User: A tryptophan sits among the strand residues of the site on the target, ribosome maturation factor RimM from Bacteroidota, in company with several phenylalanines and an arginine.

The target sequence is: MKAIQLAEAGKVIRTHGVDGTLHLLADQPIEELAPGEALFLWEDGIRLPFFIVQAEPLEEGEWLVQVEELQSREAARRYAGHPFWLQAHLVGESAEEDSDLVGWKVEDADGKPVGVILSAVEMGEYILLTIDHQGREILLPLHDDLIVSLQEDHRTITLQIADGLLDLD

The starting design, a 79-residue minibinder, is: DDDDDDDDDGGYFYVFIELVKIEDPDDYDNAIIFLERLTKKEAKELLKELKEEYPNYKFYVTISKDGVYYNALYKEFLQ

Predicted structure:
Amino acid sequence: MKAIQLAEAGKVIRTHGVDGTLHLLADQPIEELAPGEALFLWEDGIRLPFFIVQAEPLEEGEWLVQVEELQSREAARRYAGHPFWLQAHLVGESAEEDSDLVGWKVEDADGKPVGVILSAVEMGEYILLTIDHQGREILLPLHDDLIVSLQEDHRTITLQIADGLLDLD
Amino acid sequence: DDDDDDDDDGGYFYVFIELVKIEDPDDYDNAIIFLERLTKKEAKELLKELKEEYPNYKFYVTISKDGVYYNALYKEFLQ
Repeated sequence: MKAIQLAEAGKVIRTHGVDGTLHLLADQPIEELAPGEALFLWEDGIRLPFFIVQAEPLEEGEWLVQVEELQSREAARRYAGHPFWLQAHLVGESAEEDSDLVGWKVEDADGKPVGVILSAVEMGEYILLTIDHQGREILLPLHDDLIVSLQEDHRTITLQIADGLLDLD
Repeated sequence: DDDDDDDDDGGYFYVFIELVKIEDPDDYDNAIIFLERLTKKEAKELLKELKEEYPNYKFYVTISKDGVYYNALYKEFLQ
């Protein structure tokens, strides 16, 4: 019998569909998620293991994951907005933070203010933003194809933001 | 047979055990963690050994089989 190590690897940003599938956004490099591996979710002060049935990559750093223990959207919804962990050997070291974006304003595609960037972490081909949105911390993946405009003089980034990412509660 | 679930006393459970120091129960970075596939008997033996080895730790025990959690029954595994 041998002890294992867990590493926090990102957040569940929302449910997907009606069958209990989770949409994960990594904040650490993850090479691959495979059936039979444990996904650890936050429940009432403890980490609970959920066993992966299938994991599909969406974009770099994002996955749709089905687990044995979740069969409906209602059951899965309680984990949205909370961290997830993996066994540490599945998680690489973080990229360095990109502090140049901290303090920048984010607007949606209609020009409406979303919030202020609290942190920015490079994740290879995308940057993971933490935004102060109306007093809450929201994770937004910054992929190059989501940038509508970048106004350096006003320190403002206009992004296409997927519906539902701002309404996690 | 597929209907032998009631005879499967030797069946395997996923047993997840997280031990944290009593004085700092939120310190997950220093938690001692086990994840094993064990029979009910093996899980009871492991928990007994760990309670003797780690007397100043709080135990968080999760037991599951076939996507079903038995957390409400973990007290039976501690006896």

How do the two meet?

Model: The structures and binding outcomes here are all computed, with no affinity measurements behind them. That tryptophan is the target's W42, and binder Y28 rests against it. The binder's first and third strands cover the target's F40 and the stretch from I46 to F51, while its second strand pairs with the target's N-terminal segment. Each trial is compared with the reference, the best design so far.

User: What does E18A do in the binder's first strand?

Model: It is predicted to be neutral. E18 forms a salt bridge with target R47, whereas alanine has no lasting contact. Elsewhere, binder F16 gains target L48, binder Y28 gains target I46, and binder T62 loses target P49. The salt bridge seems dispensable, or is offset by this repacking. The starting design remains the reference.

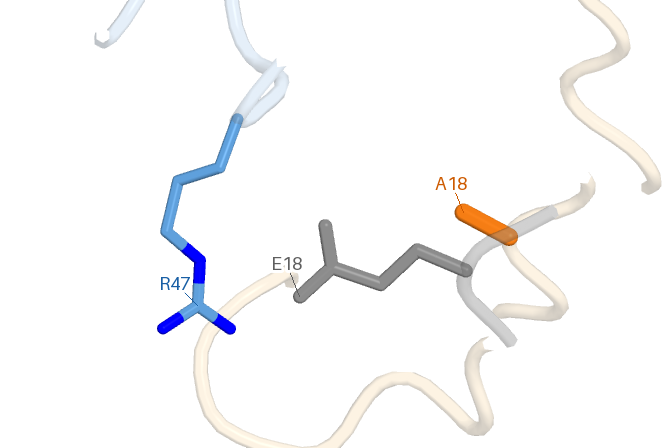
E18A beside target R47, with the old side chain in gray, the new one in orange and target residues in blue. Here and below, any dashes link polar atoms that lie close in one sampled model; some don't hold up in repeat predictions, and the text doesn't count them.

User: And D66M, in a binder loop?

Model: That substitution underperforms in silico. D66 only grazes target E68, and the methionine variant cannot be placed on the target with confidence. So marginal a contact does not explain the decline. D66 stays.

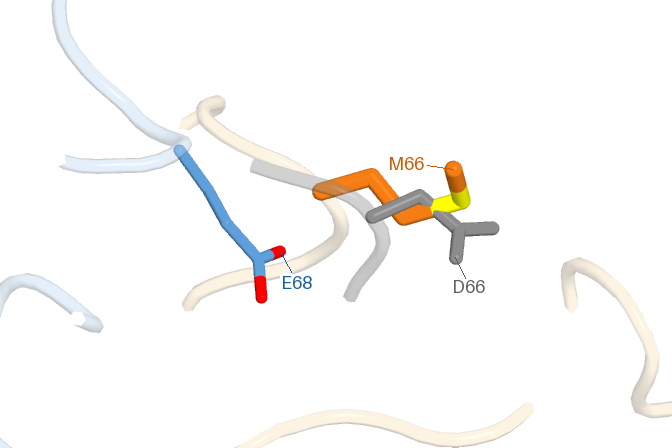
D66M with target E68.

User: What about E18D/F34Q?

Model: The pair is predicted to be strongly deleterious and is dropped. In the reference, E18 reaches target R47, and F34, on the second strand, lies against target M1, K2 and A3. The variant has no reliable pose. Since alanine is tolerated at position 18, suspicion falls on replacing the phenyl ring with a polar amide, though a shortened acid could carry its own cost.

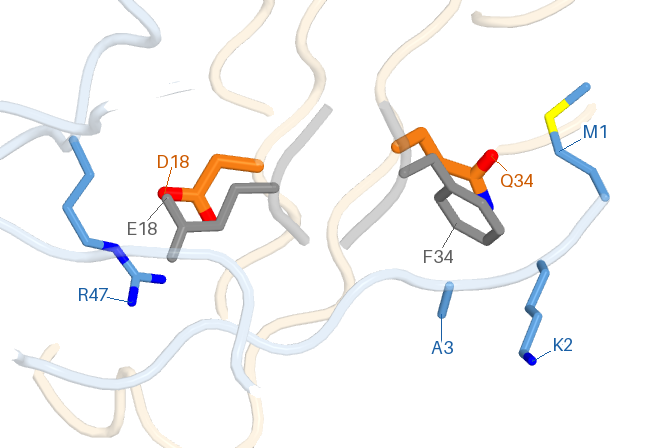
E18D/F34Q with target M1, K2, A3 and R47.

User: How does Y60A fare on the third strand?

Model: It is predicted to be harmful, so the tyrosine stays. Y60 packs against target I46, and with alanine the binding arrangement becomes uncertain. That leaves open whether the cost lies in the lost contact or within the binder, since alanine is a poor strand former.

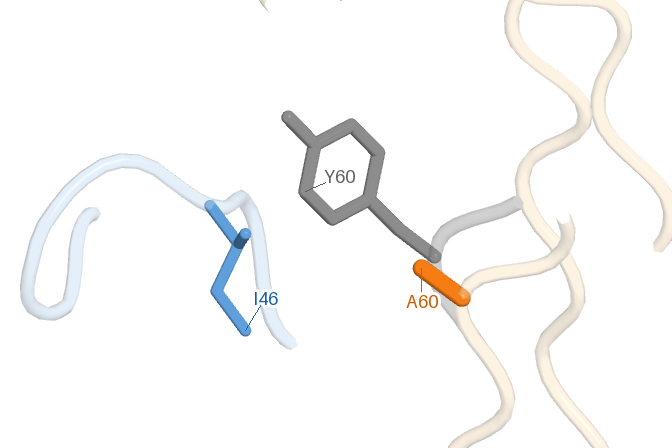
Y60A with target I46.

User: What happens with Y28Q, next to the target's tryptophan?

Model: The prediction is that it is harmless, without being an improvement. The tyrosine in this binder loop leans on target W42 and R47. Glutamine keeps W42, gives up the packing on R47 and hydrogen bonds to the backbone of target G45. This looks like an even exchange, and the reference is unchanged.

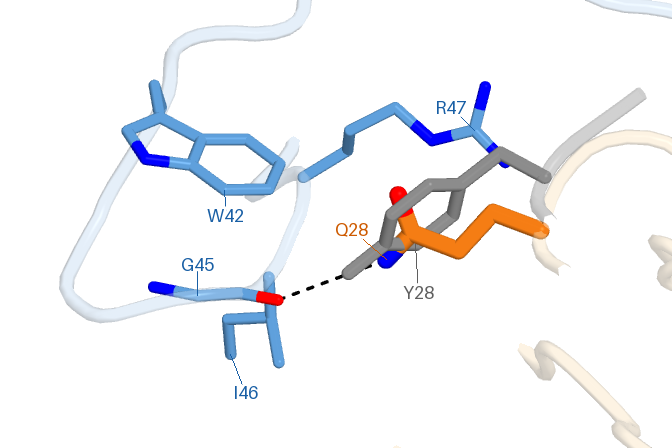
Y28Q with target W42, G45, I46 and R47.

User: And Y14K/L35F?

Model: Together they come out neutral in silico. Both original residues touch target F51. K14 preserves that contact and adds a salt bridge to target E68, while the larger F35 spreads over target I4, A38, F40, F51 and Q87. The broader interface brings no predicted advantage, although opposing effects could be cancelling. Neither is carried forward.

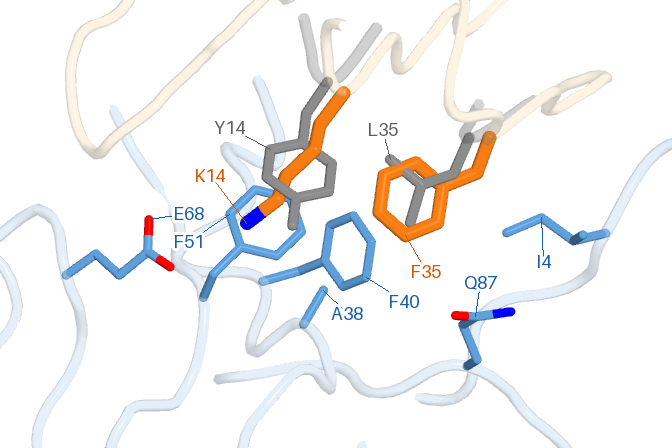
Y14K/L35F with target I4, A38, F40, F51, E68 and Q87.

User: What comes of F34D/Y69K?

Model: This design underperforms by a wide margin in silico and is set aside. F34 had covered the target's first residues, and Y69, in a binder loop, had packed on target F50 and E69 while hydrogen bonding to the backbone of P49. No trustworthy pose emerges with charged side chains in place of both rings, and either substitution could be responsible.

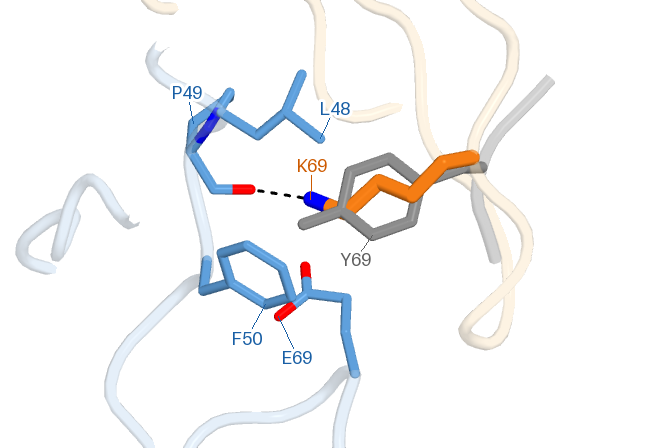
Y69K with target L48, P49, F50 and E69.

User: How about Y60S/Y69H?

Model: The combination is predicted to be strongly beneficial and becomes the reference. H69 retains the hydrogen bond to the backbone of target P49 and the packing on target F50 and E69, and adds target L48. Binder S64 also gains a hydrogen bond to target E69. S60 only brushes target I46, so close packing there is apparently not essential. A compact polar ring may fit position 69 better, but neither substitution is tested alone, so the credit belongs to the pair.

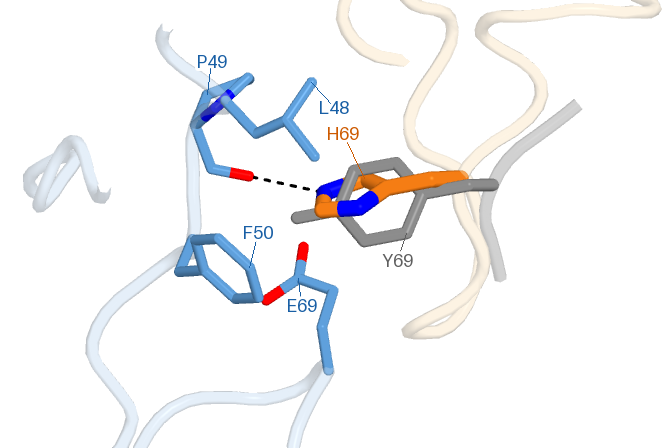
Y69H with target L48, P49, F50 and E69.

User: What does F34S/L35F do to that design?

Model: It is predicted to be very harmful, and the reference stands. F34 had been packed on target M1, K2 and A3, with L35 lightly touching the patch around target F40 and F51. The variant's position on the target is unresolved. L35F was tolerated alongside Y14K in the earlier background, which makes the loss of the ring at 34 the likelier cause.

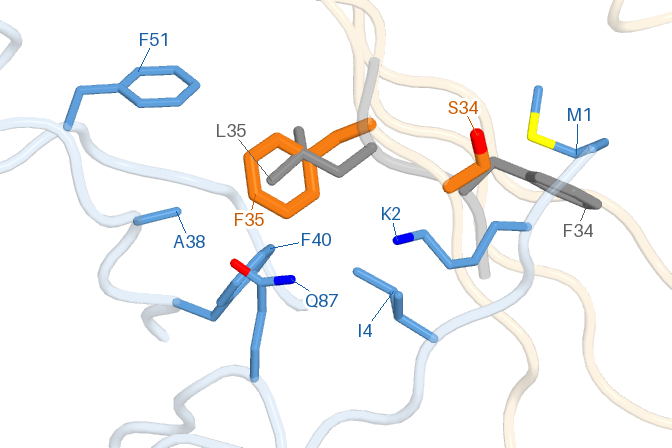
F34S/L35F with target M1, K2, I4, A38, F40, F51 and Q87.

User: And H69N on its own?

Model: Asparagine underperforms badly in silico. It still hydrogen bonds to the backbone of target P49 and touches target E69, but the histidine's packing on target L48 and F50 is gone. Binder Y28 picks up target R47 without making up the difference. The hydrogen bond alone seems insufficient, with a ring needed to cover the nonpolar neighbours. H69 is kept.

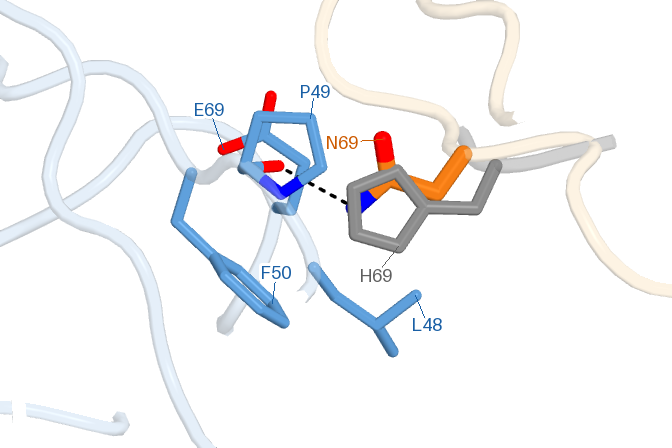
H69N with target L48, P49, F50 and E69.

User: What is the effect of I32W, on the second strand?

Model: The predicted effect is severely deleterious. I32 scarcely reaches target A3, and tryptophan does pack against it, but binder Y28 loses the hydrogen bond it makes to the backbone of target G45 in the reference. The bulky indole may disturb the nearby loop, though these contacts hardly account for so large a drop. I32 remains.

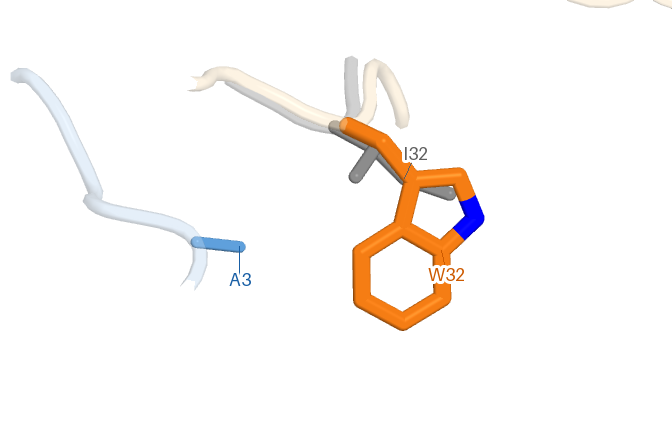
I32W with target A3.

User: And its neighbour, with I33S?

Model: That design outperforms the reference in silico and takes its place. I33 pairs backbone to backbone with target I4 and packs its side chain on target I4 and L6. Serine keeps only the backbone hydrogen bond. Meanwhile binder F16 and Y28 gain packing on target R47, and binder S64 loses its bond to target E69. Perhaps the smaller side chain lets the binder settle more closely around the arginine.

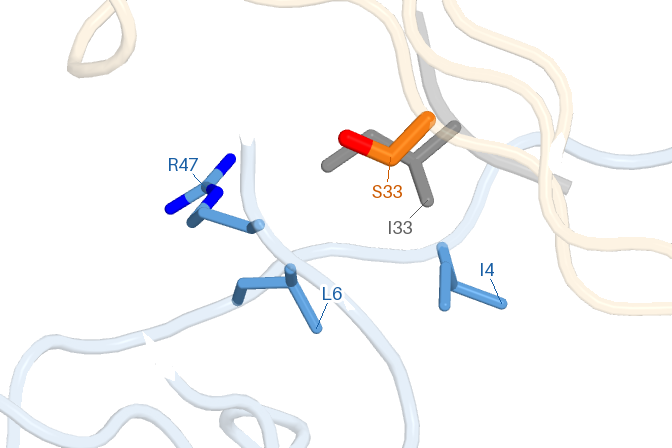
I33S with target I4, L6 and R47.

User: What about F34L/G67K?

Model: A large deleterious effect is predicted, so neither is adopted. Leucine holds on to target M1 but not K2 or A3, and binder E36 loses M1 as well. K67 packs against target E68, which the glycine only skimmed, and binder S64 regains its bond to target E69. Leucine may be an inadequate substitute for a flat ring, but replacing a loop glycine could also strain the binder.

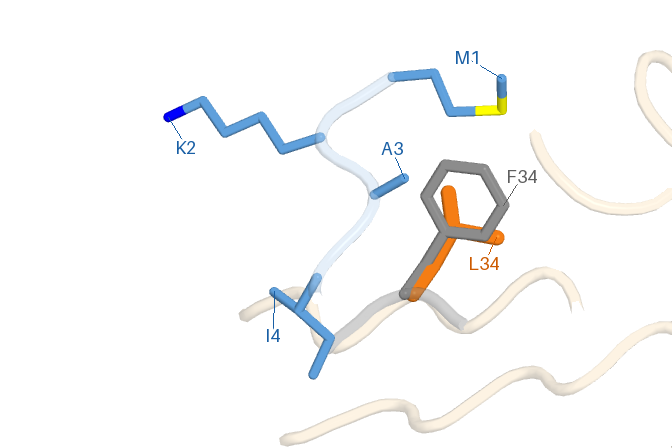
F34L with target M1, K2, A3 and I4.

User: How does D9P/F34Y compare?

Model: It is predicted to be harmless, with no gain, and the reference holds. Position 9, in the binder's acidic tail, makes no persistent target contact as either residue. Y34 covers target M1, K2 and A3 just as phenylalanine does, which supports the idea that an aromatic ring is what counts there.

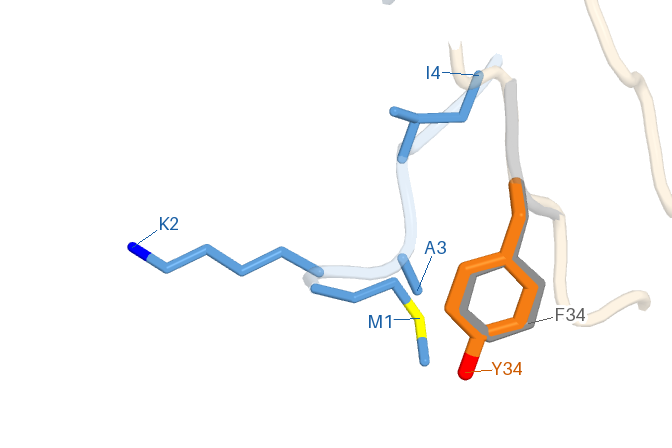
F34Y with target M1, K2, A3 and I4.

User: And F16Y/Y28Q?

Model: This pair underperforms in silico and is not kept. Y16 still sits on target L6, F40 and P49 but loses R47. Q28 retains target W42 and the bond to the G45 backbone, and trades packing on R47 for a backbone hydrogen bond to it. Neither side chain now packs against the arginine, which may be the cost. Y28Q alone was neutral in the starting design, so the added hydroxyl at 16 is also a suspect, but the backgrounds differ.

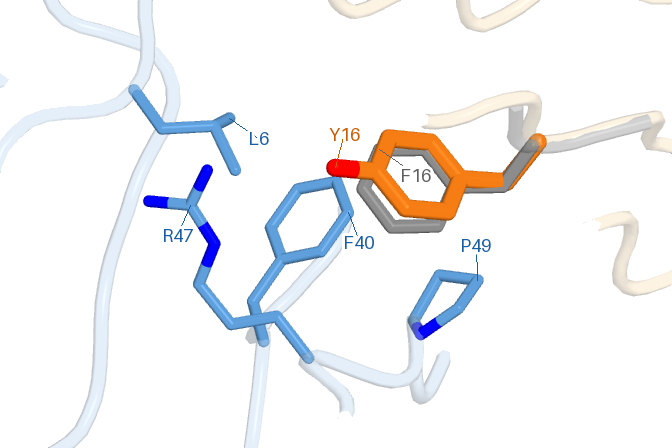
F16Y with target L6, F40, R47 and P49.

User: What does Y14W do?

Model: It is predicted to be neutral. Tryptophan packs on target F51 as tyrosine does and finds no new partner, so the larger ring appears to add nothing. Y14 stays.

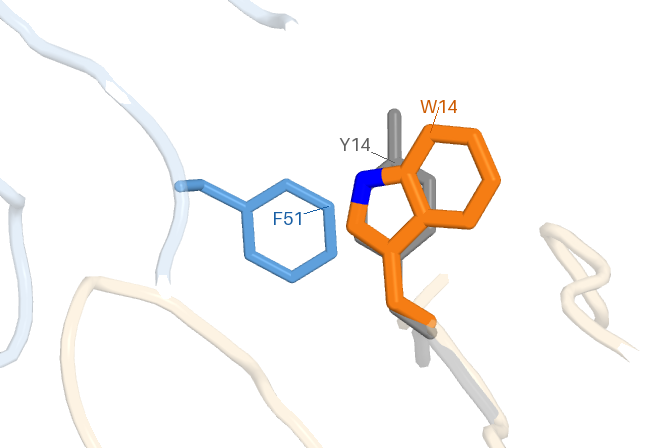
Y14W with target F51.

User: Which design is best overall, and what does this target want?

Model: The best carries I33S/Y60S/Y69H. It far outperforms the starting design in silico, and its interface is predicted with confidence.

Its sequence is: DDDDDDDDDGGYFYVFIELVKIEDPDDYDNAISFLERLTKKEAKELLKELKEEYPNYKFSVTISKDGVHYNALYKEFLQ

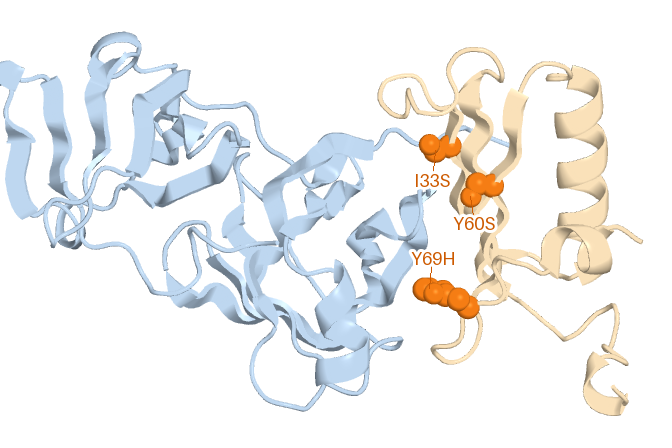
The final complex, with the target in pale blue, the binder in pale orange and the side chains that differ from the start as orange spheres.

The predictions favor rings at a few binder positions. Position 34 suits phenylalanine or tyrosine across target M1, K2 and A3, with binder E36 and L46 also touching M1. Histidine at 69, introduced together with S60, covers target L48 and F50 while bonding to the P49 backbone. F16 lies on target L6, F40 and P49, and joins Y28 in packing on target R47. At 33, a small serine that preserves the backbone pairing with target I4 is preferred to isoleucine.

There is more latitude at binder positions 14 and 35, over target F51, and the E18 salt bridge appears optional. The predictions argue against asparagine at 69, tryptophan at 32, alanine at 60, methionine at 66 and the F16Y/Y28Q pair. They also disfavor every design with a nonaromatic residue at 34, although each of those carries a second substitution.